# Reshaping a minibinder against a Bacteroidota prolyl isomerase

The target was a peptidyl-prolyl cis-trans isomerase from Bacteroidota, possibly a single domain of the full protein.

Target sequence: MTESGSGLRYMIYEEGNGLTAKKGILATINYSIKVITGDIVYSSRQDGPLTFIVGKGEVISGLEEGILLLNVGDKAKFIIPSHLAYGLVGDGNLIPAKTTLIYDIELLNLKQPN

Starting 92-residue minibinder: DSIKVTSATVEETDEENGFTQYLVSVTASKVDLDDDSAIDPDDFEGKTFKLNVVKNPSGKWWALIPDPDGNGPRPSRLDEDEFDLDLRELLQ

Predicted complex (target, then binder):
């Protein structure tokens, strides 16, 4: 895996051939989110794919950084320490305080927002 | 973008892998964020809330913005040039 200066760790394990994500574009992803102890706490299998505008603070900062590394069709794993996620508080639900997350991401689509 | 505060109290400190996190109770007098931010300043101005501040190994800072309903941080952050408070004096 590769580690960035922010402490984000990542590996692109399947490469697509599409466009690269950038700030201001509408991204659609499949995802599964695990706590480091191995339990999946959220997934697009349960809730459907996630669509968001890159760079607008709609997702945790680790994913905001990580999505910029991806092309459409990529599958990647991100290990996201709590300082790039839900910090010392957690998400008030299934993610405790001080918790490192594992995001498994497929970038499905990029589209100019209307 | 900035958060201007009138008080700040460190509630919790955690250090791991060269990163330090602080949970800081702050009272904000003004919150100036970009117009297209997912954060509504009216949720924070004039209120006391907990701010999750991060310091990286090279001394750069950022903050994780809390959910006003108390459900942990929102998925956005502010970098240190967006603070209008010298948190370094409070976090020493």
């Amino acid at each position: 895996m590769t580690e960035s200066g922010s402490g984000l760790r990542y590996m692109i394990y399947e490469e697509g051939n599409g466009l690269t994500a950038k700030k201001g574009i509408l991204a659609t992803i499949n995802y599964s989110i695990k706590v480091i102890t191995g339990d999946i706490v959220y997934s697009s299998r349960q809730d459907g794919p996630l669509t968001f505008i890159v760079g607008k603070g709609e997702v945790i900062s680790g994913l905001e950084e990580g999505i910029l590394l991806l092309n459409v069709g990529d599958k990647a794993k991100f290990i996201i320490p709590s300082h790039l996620a839900y910090g010392l508080v957690g998400d008030g639900n299934l993610i405790p305080a001080k918790t490192t997350l594992i995001y498994d991401i497929e970038l499905l689509n990029l589209k100019q927002p209307n | 973008d900035s958060i201007k505060v009138t008080s700040a109290t460190v509630e919790e400190t955690d250090e791991e892998n060269g990163f330090t996190q602080y949970l800081v109770s702050v009272t904000a007098s003004k919150v100036d964020l970009d117009d297209d931010s997912a954060i509504d300043p009216d949720d924070f101005e004039g209120k006391t809330f907990k701010l999750n501040v991060v310091k990286n190994p090279s001394g750069k800072w950022w903050a994780l913005i809390p959910d006003p309903d108390g459900n942990g941080p929102r998925p956005s952050r502010l970098d240190e040039d967006e603070f209008d408070l010298d948190l370094r004096e409070l976090l020493q």

The site consisted mostly of loops. The binder's strands lay against target S82 through V89, with K98 at the edge, while binder residues 75 to 77 met a second stretch, target G57 through S61. All structures and binding effects described here were computed, and none was measured at the bench. Each variant was compared with the reference, the best design up to that point.

## 1. Q21→F/W62→Y

Binder Q21 hydrogen-bonded to target S82 and lay against H83 and L88, while binder W62 contacted H83 and bonded to its backbone. The pair was predicted to weaken binding greatly, leaving no reliable docking arrangement. A rigid ring at 21 may have fitted poorly, although the two mutations were not separated.

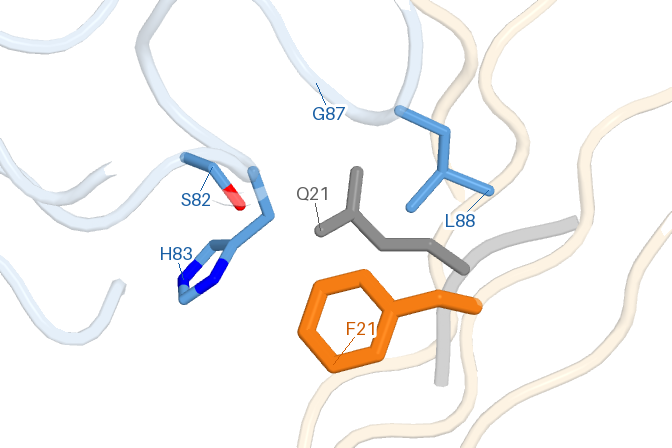
Q21→F, overlaid on the starting pose, near target S82, H83, G87 and L88, with the old side chain gray, the new one orange and target residues blue. In every panel, a dashed line is a polar contact in that particular model; the text follows the consensus of the predictions, so the two can differ.

## 2. E12→I/W62→Y

Binder E12 formed a salt bridge with target K98, and W62 sat against target H83. Predicted binding was essentially unchanged. I12 traded the bridge for contact with target L88, and Y62 kept the hydrogen bond to the H83 backbone. Tyrosine therefore seemed tolerable at 62, casting suspicion on F21 in variant 1.

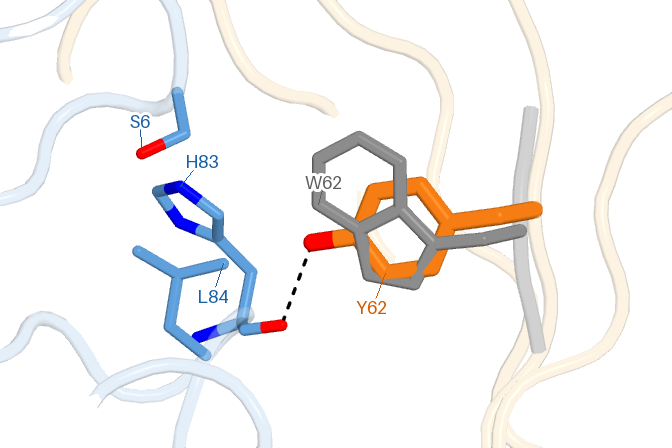
W62→Y beside target S6, H83 and L84.

## 3. L23→F/R77→K

Binder L23 rested on target L88 and V89, and binder R77 on target S61. The result was a large predicted loss, with no dependable pose. Phenylalanine may have been too bulky for the leucine's place, but that was an inference from chemistry alone.

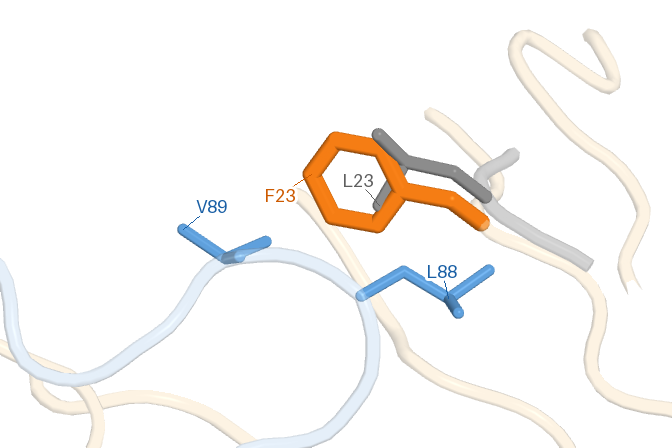
L23→F beside target L88 and V89.

## 4. E12→D/Q21→Y

These mutations shortened the binder acid paired with target K98 and replaced the glutamine touching target S82, H83 and L88. The variant was a far poorer predicted binder and could not be placed with confidence. An aromatic at 21 had now twice accompanied this result, though D12 could have contributed.

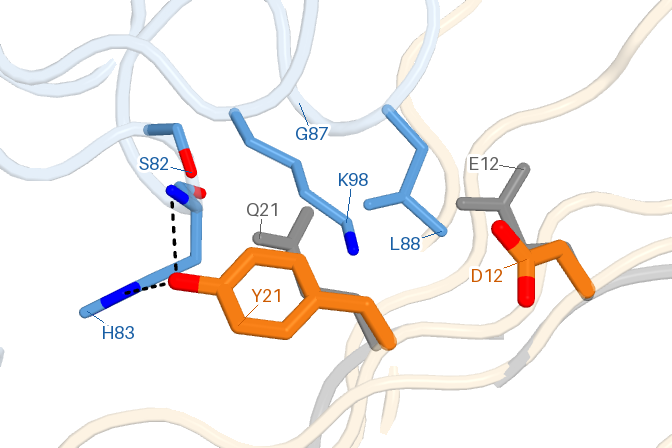
Q21→Y and E12→D with target S82, H83, G87, L88 and K98.

## 5. S76→K/R77→K

Binder S76 contacted target G57, and its neighbor R77 contacted target S61. Predicted binding held about level. K76 found no consistent partner and K77 only grazed S61, so the original contacts probably contributed little. Tolerance of K77 here also made F23 the likelier problem in variant 3.

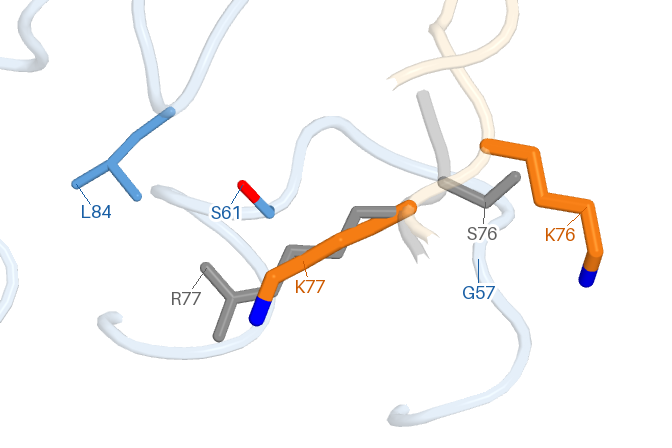
S76→K and R77→K near target G57, S61 and L84.

## 6. Q21→N/P73→F

Binder Q21 spanned target S82, H83 and L88, and the binder's loop residue P73 leaned on target Y86 and V89. This combination was predicted to weaken binding, and its pose was uncertain. Asparagine may have been too short, or removing proline may have loosened the loop.

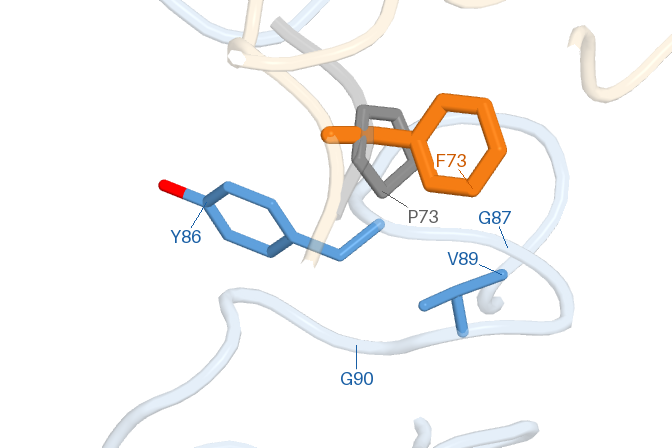
P73→F near target Y86, G87, V89 and G90.

## 7. G70→I/N71→K

In the same binder loop, G70 had no lasting target contact and N71 just brushed target D91 and G92. Here came a large predicted gain, and both mutations entered the reference.

The binder shifted, with I70 settling against target D91 and N93 and K71 making no regular contact. Binder E16 reached target H83 and N17 reached G5 and S6, while binder D14 lost target K98 and Q21 lost its bond to S82. Replacing glycine may have added surface and restricted the loop, but neither mutation could be credited alone.

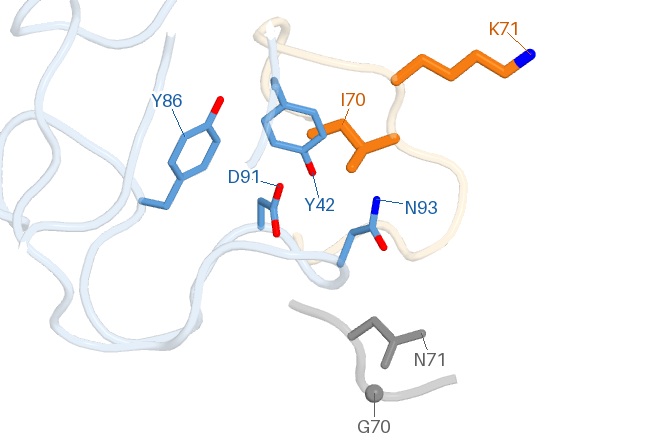
G70→I and N71→K, with the old binder overlaid on the new pose, near target Y42, Y86, D91 and N93.

## 8. E16→S/P66→W

Binder E16 now lay against target H83, and binder P66 against target V89. The variant was a poorer predicted binder. W66 touched both Y86 and V89, but the pose moved, S16 disengaged, and binder N17 and F19 lost contacts with target G5, S6 and L84. The added bulk may have displaced that edge of the interface.

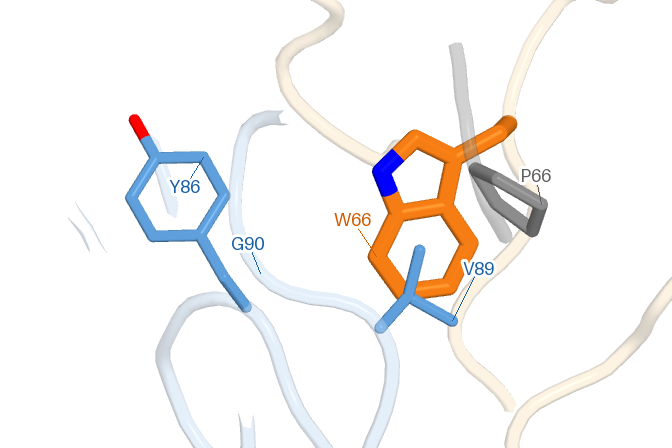
P66→W, with the old binder overlaid on the new pose, near target Y86, V89 and G90.

## 9. E16→Q/L51→Y

Binder E16 contacted target H83, whereas binder L51 scarcely reached target V89. Neither a predicted gain nor a loss emerged. Q16 kept the H83 contact and Y51 remained marginal, suggesting that length mattered more than charge at 16.

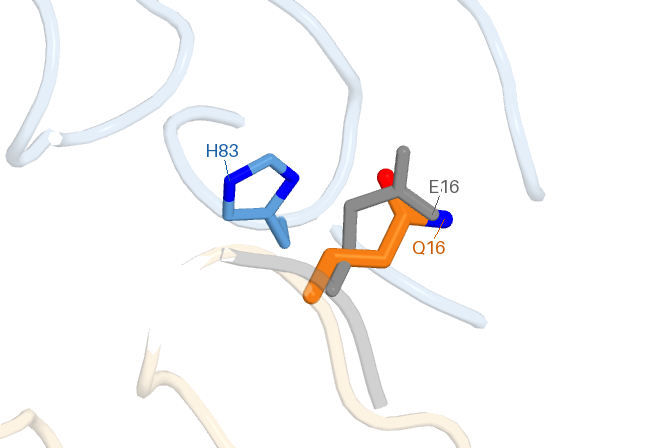
E16→Q beside target H83.

## 10. E12→I/L64→I

Binder E12 paired with target K98, and binder L64 nestled against target Y86. Together the mutations were predicted to weaken binding sharply. I12 touched L88 and I64 still touched Y86, but binder E16 lost target H83 and N17 lost its bond to G5. These contacts did not readily explain so large a drop. I12 had been tolerated in variant 2, hinting at the branching of I64, although the pose had changed since.

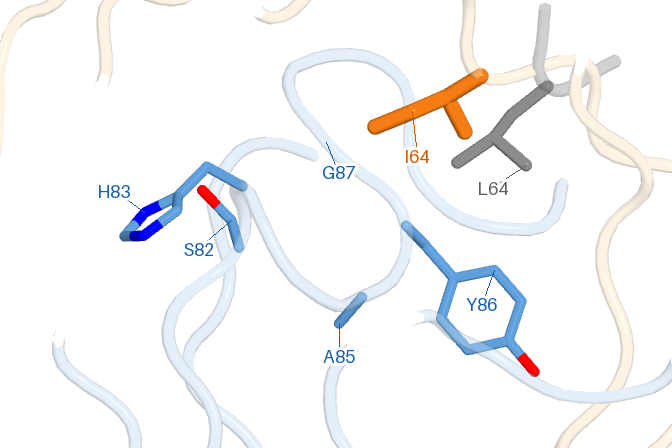
L64→I near target S82, H83, A85, Y86 and G87.

## 11. P73→Q/R77→Y

In the reference, binder P73 sat on target Y31 and L50, and R77 hardly touched target G57. A large predicted loss followed. Y77 contacted G57 and I60 and bonded to the S61 backbone, but Q73 only skimmed target D47 and Y86. Binder D67 and I70 also lost target D91, suggesting that the proline had helped hold this loop in place.

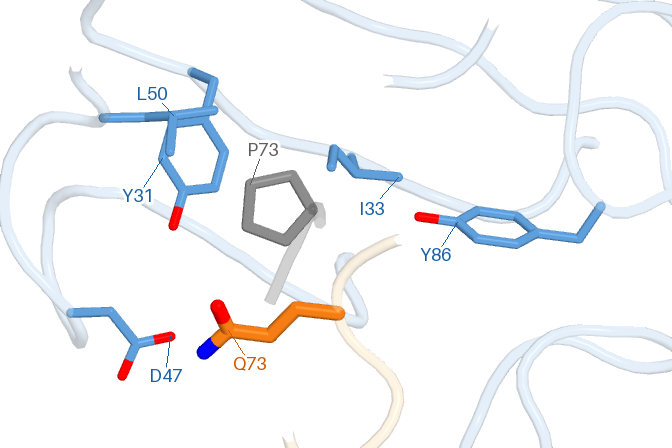
P73→Q near target Y31, I33, D47, L50 and Y86.

## 12. F19→A/Q21→L

Binder F19 covered target S6, H83 and L84, with Q21 alongside on H83 and L88. This was a much poorer predicted binder, for which no trustworthy pose emerged. Alanine removed a broad packing surface and leucine introduced branching next to it, and either could have undermined the fit around H83.

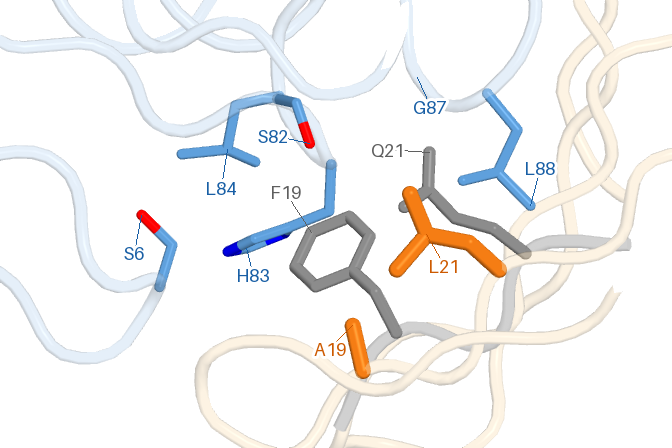
F19→A and Q21→L with target S6, S82, H83, L84, G87 and L88.

## 13. E12→R/R77→I

The binder's E12 bridged to target K98, while its R77 lay just within reach of target G57. Binding was predicted to weaken substantially. R12 contacted L88, I77 had no stable partner, and the binder moved, pulling E16 and N17 off target H83, G5 and S6. Placing a positive charge near K98 was a plausible cause, though not an isolated one.

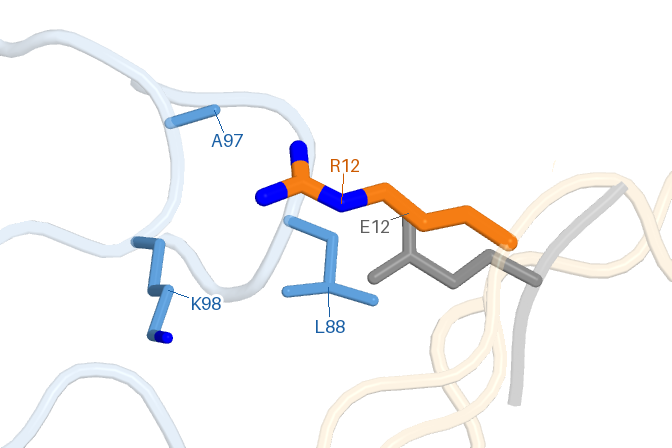
E12→R near target L88, A97 and K98.

## 14. E16→D/L64→P

Binder E16 rested on target H83 and binder L64 on target Y86. The predicted loss was severe. Neither replacement kept a target contact, the pose shifted, and binder N17 lost target G5 and S6. Proline probably disrupted the strand, since it lacks a backbone NH, and aspartate may have fallen short of H83.

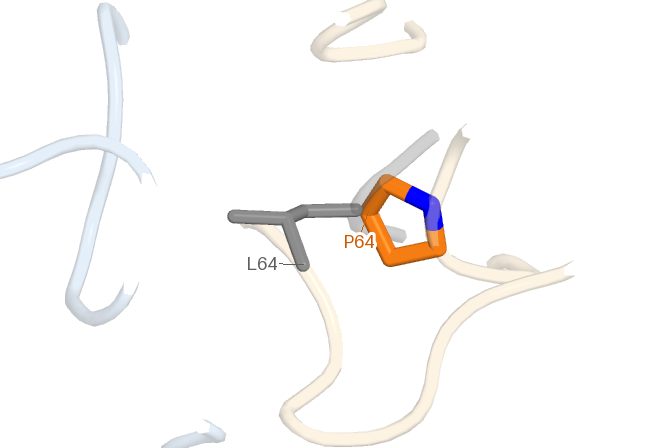
L64→P, with the old binder overlaid on the new pose and no target residue close enough to draw.

## 15. Q21→M/P75→V

Binder Q21 touched target H83 and L88, and binder P75 touched target V59 and Y86. The pair was predicted to strengthen binding and was carried forward.

M21 spread across target S82, H83, G87 and L88, perhaps because its long, unbranched chain could follow the surface. V75 kept the proline's contacts, added target I60 and made a backbone hydrogen bond with E58, plausibly through its newly available NH. Binder R77 gained a backbone bond with target G57, and binder N52 switched its hydrogen bond from L88 to Y86. Both mutations may have helped.

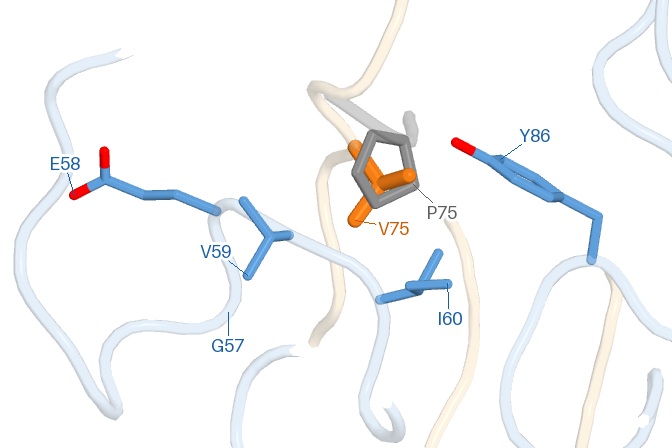
P75→V with target G57, E58, V59, I60 and Y86.

## 16. L23→M/V75→D

Binder L23 contacted target L88, while V75 lay among target V59, I60 and Y86, bonded to the E58 backbone. The outcome was a predicted loss. M23 added target V89, and D75 kept the backbone bond and hydrogen-bonded to Y86, but it gave up V59 and I60. A carboxylate probably suited this hydrophobic patch poorly.

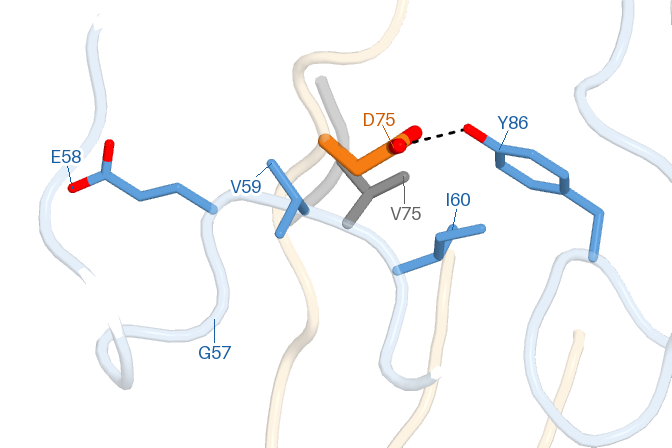
V75→D with target G57, E58, V59, I60 and Y86.

## 17. E11→L/R77→M

Binder E11 had no persistent target contact. Binder R77 touched target G57 and S61, bonded to the G57 and V59 backbones and formed a salt bridge with E64. The variant was a better predicted binder and became the reference.

M77 kept its G57 and S61 contacts and added I60, giving up the V59 bond and the salt bridge. Flexible nonpolar packing may have outweighed those polar interactions. L11 stayed off the interface, though an indirect contribution remained possible.

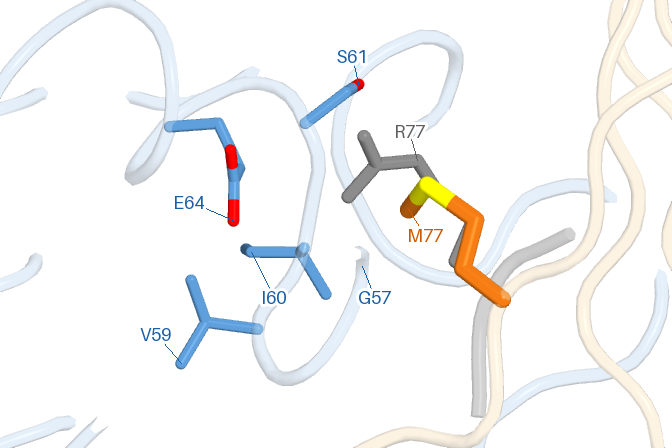
R77→M with target G57, V59, I60, S61 and E64.

## 18. F19→H/P66→A

Binder F19 lay on target S6, H83 and L84, while P66 no longer had a regular target contact. These mutations were predicted to weaken binding. A66 reached target Y86 and D91, but H19 lost L84, binder M21 lost G87, and the bridge to target K98 passed from binder E12 to D14. The smaller, more polar ring may have covered the patch less well.

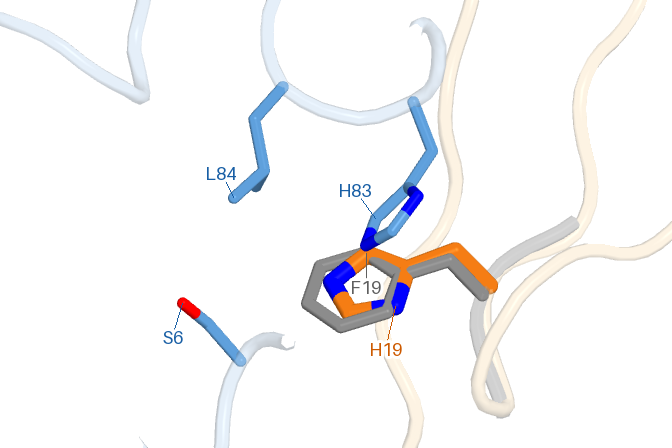
F19→H beside target S6, H83 and L84.

## What the target wanted

The best design was variant 17, carrying E11→L/Q21→M/G70→I/N71→K/V at 75 in place of proline/R77→M. It was a far better predicted binder than the start, with a confidently modelled interface.

Final sequence: DSIKVTSATVLETDEENGFTMYLVSVTASKVDLDDDSAIDPDDFEGKTFKLNVVKNPSGKWWALIPDPDIKGPRVSMLDEDEFDLDLRELLQ

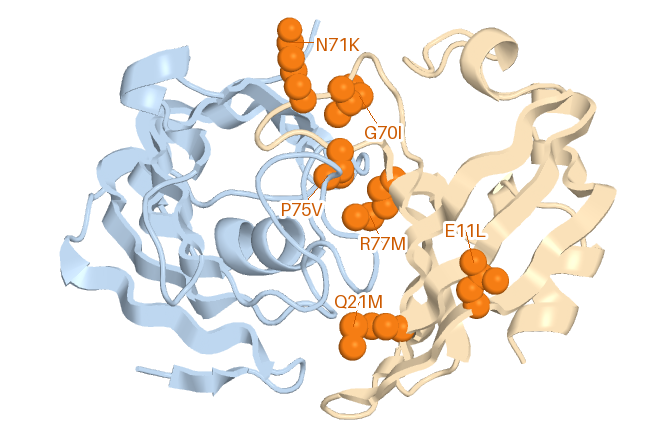
The final complex, with the target pale blue, the binder pale orange and side chains that differ from the start as orange spheres.

The predictions favored nonpolar packing along both target stretches. Around target H83 and L88, this meant phenylalanine at binder 19, flexible methionine at 21 and leucine at 23, flanked by a long polar residue at 16 and an acid at 12 facing K98. Binder L64 supported target Y86, and P73 covered Y31 and L50. Along target G57 through S61, V75 and M77 combined hydrophobic contact with backbone hydrogen bonds. The I70/K71 pair accompanied the largest predicted gain, although neither was among the final model's direct contacts.

The predictions disfavored variants with rings at binder 21 or 23, smaller residues at 16 or 19, a positive charge at 12, an acid at 75, or replacements for L64, P66 or P73. Because mutations came in pairs, these preferences remained inferences.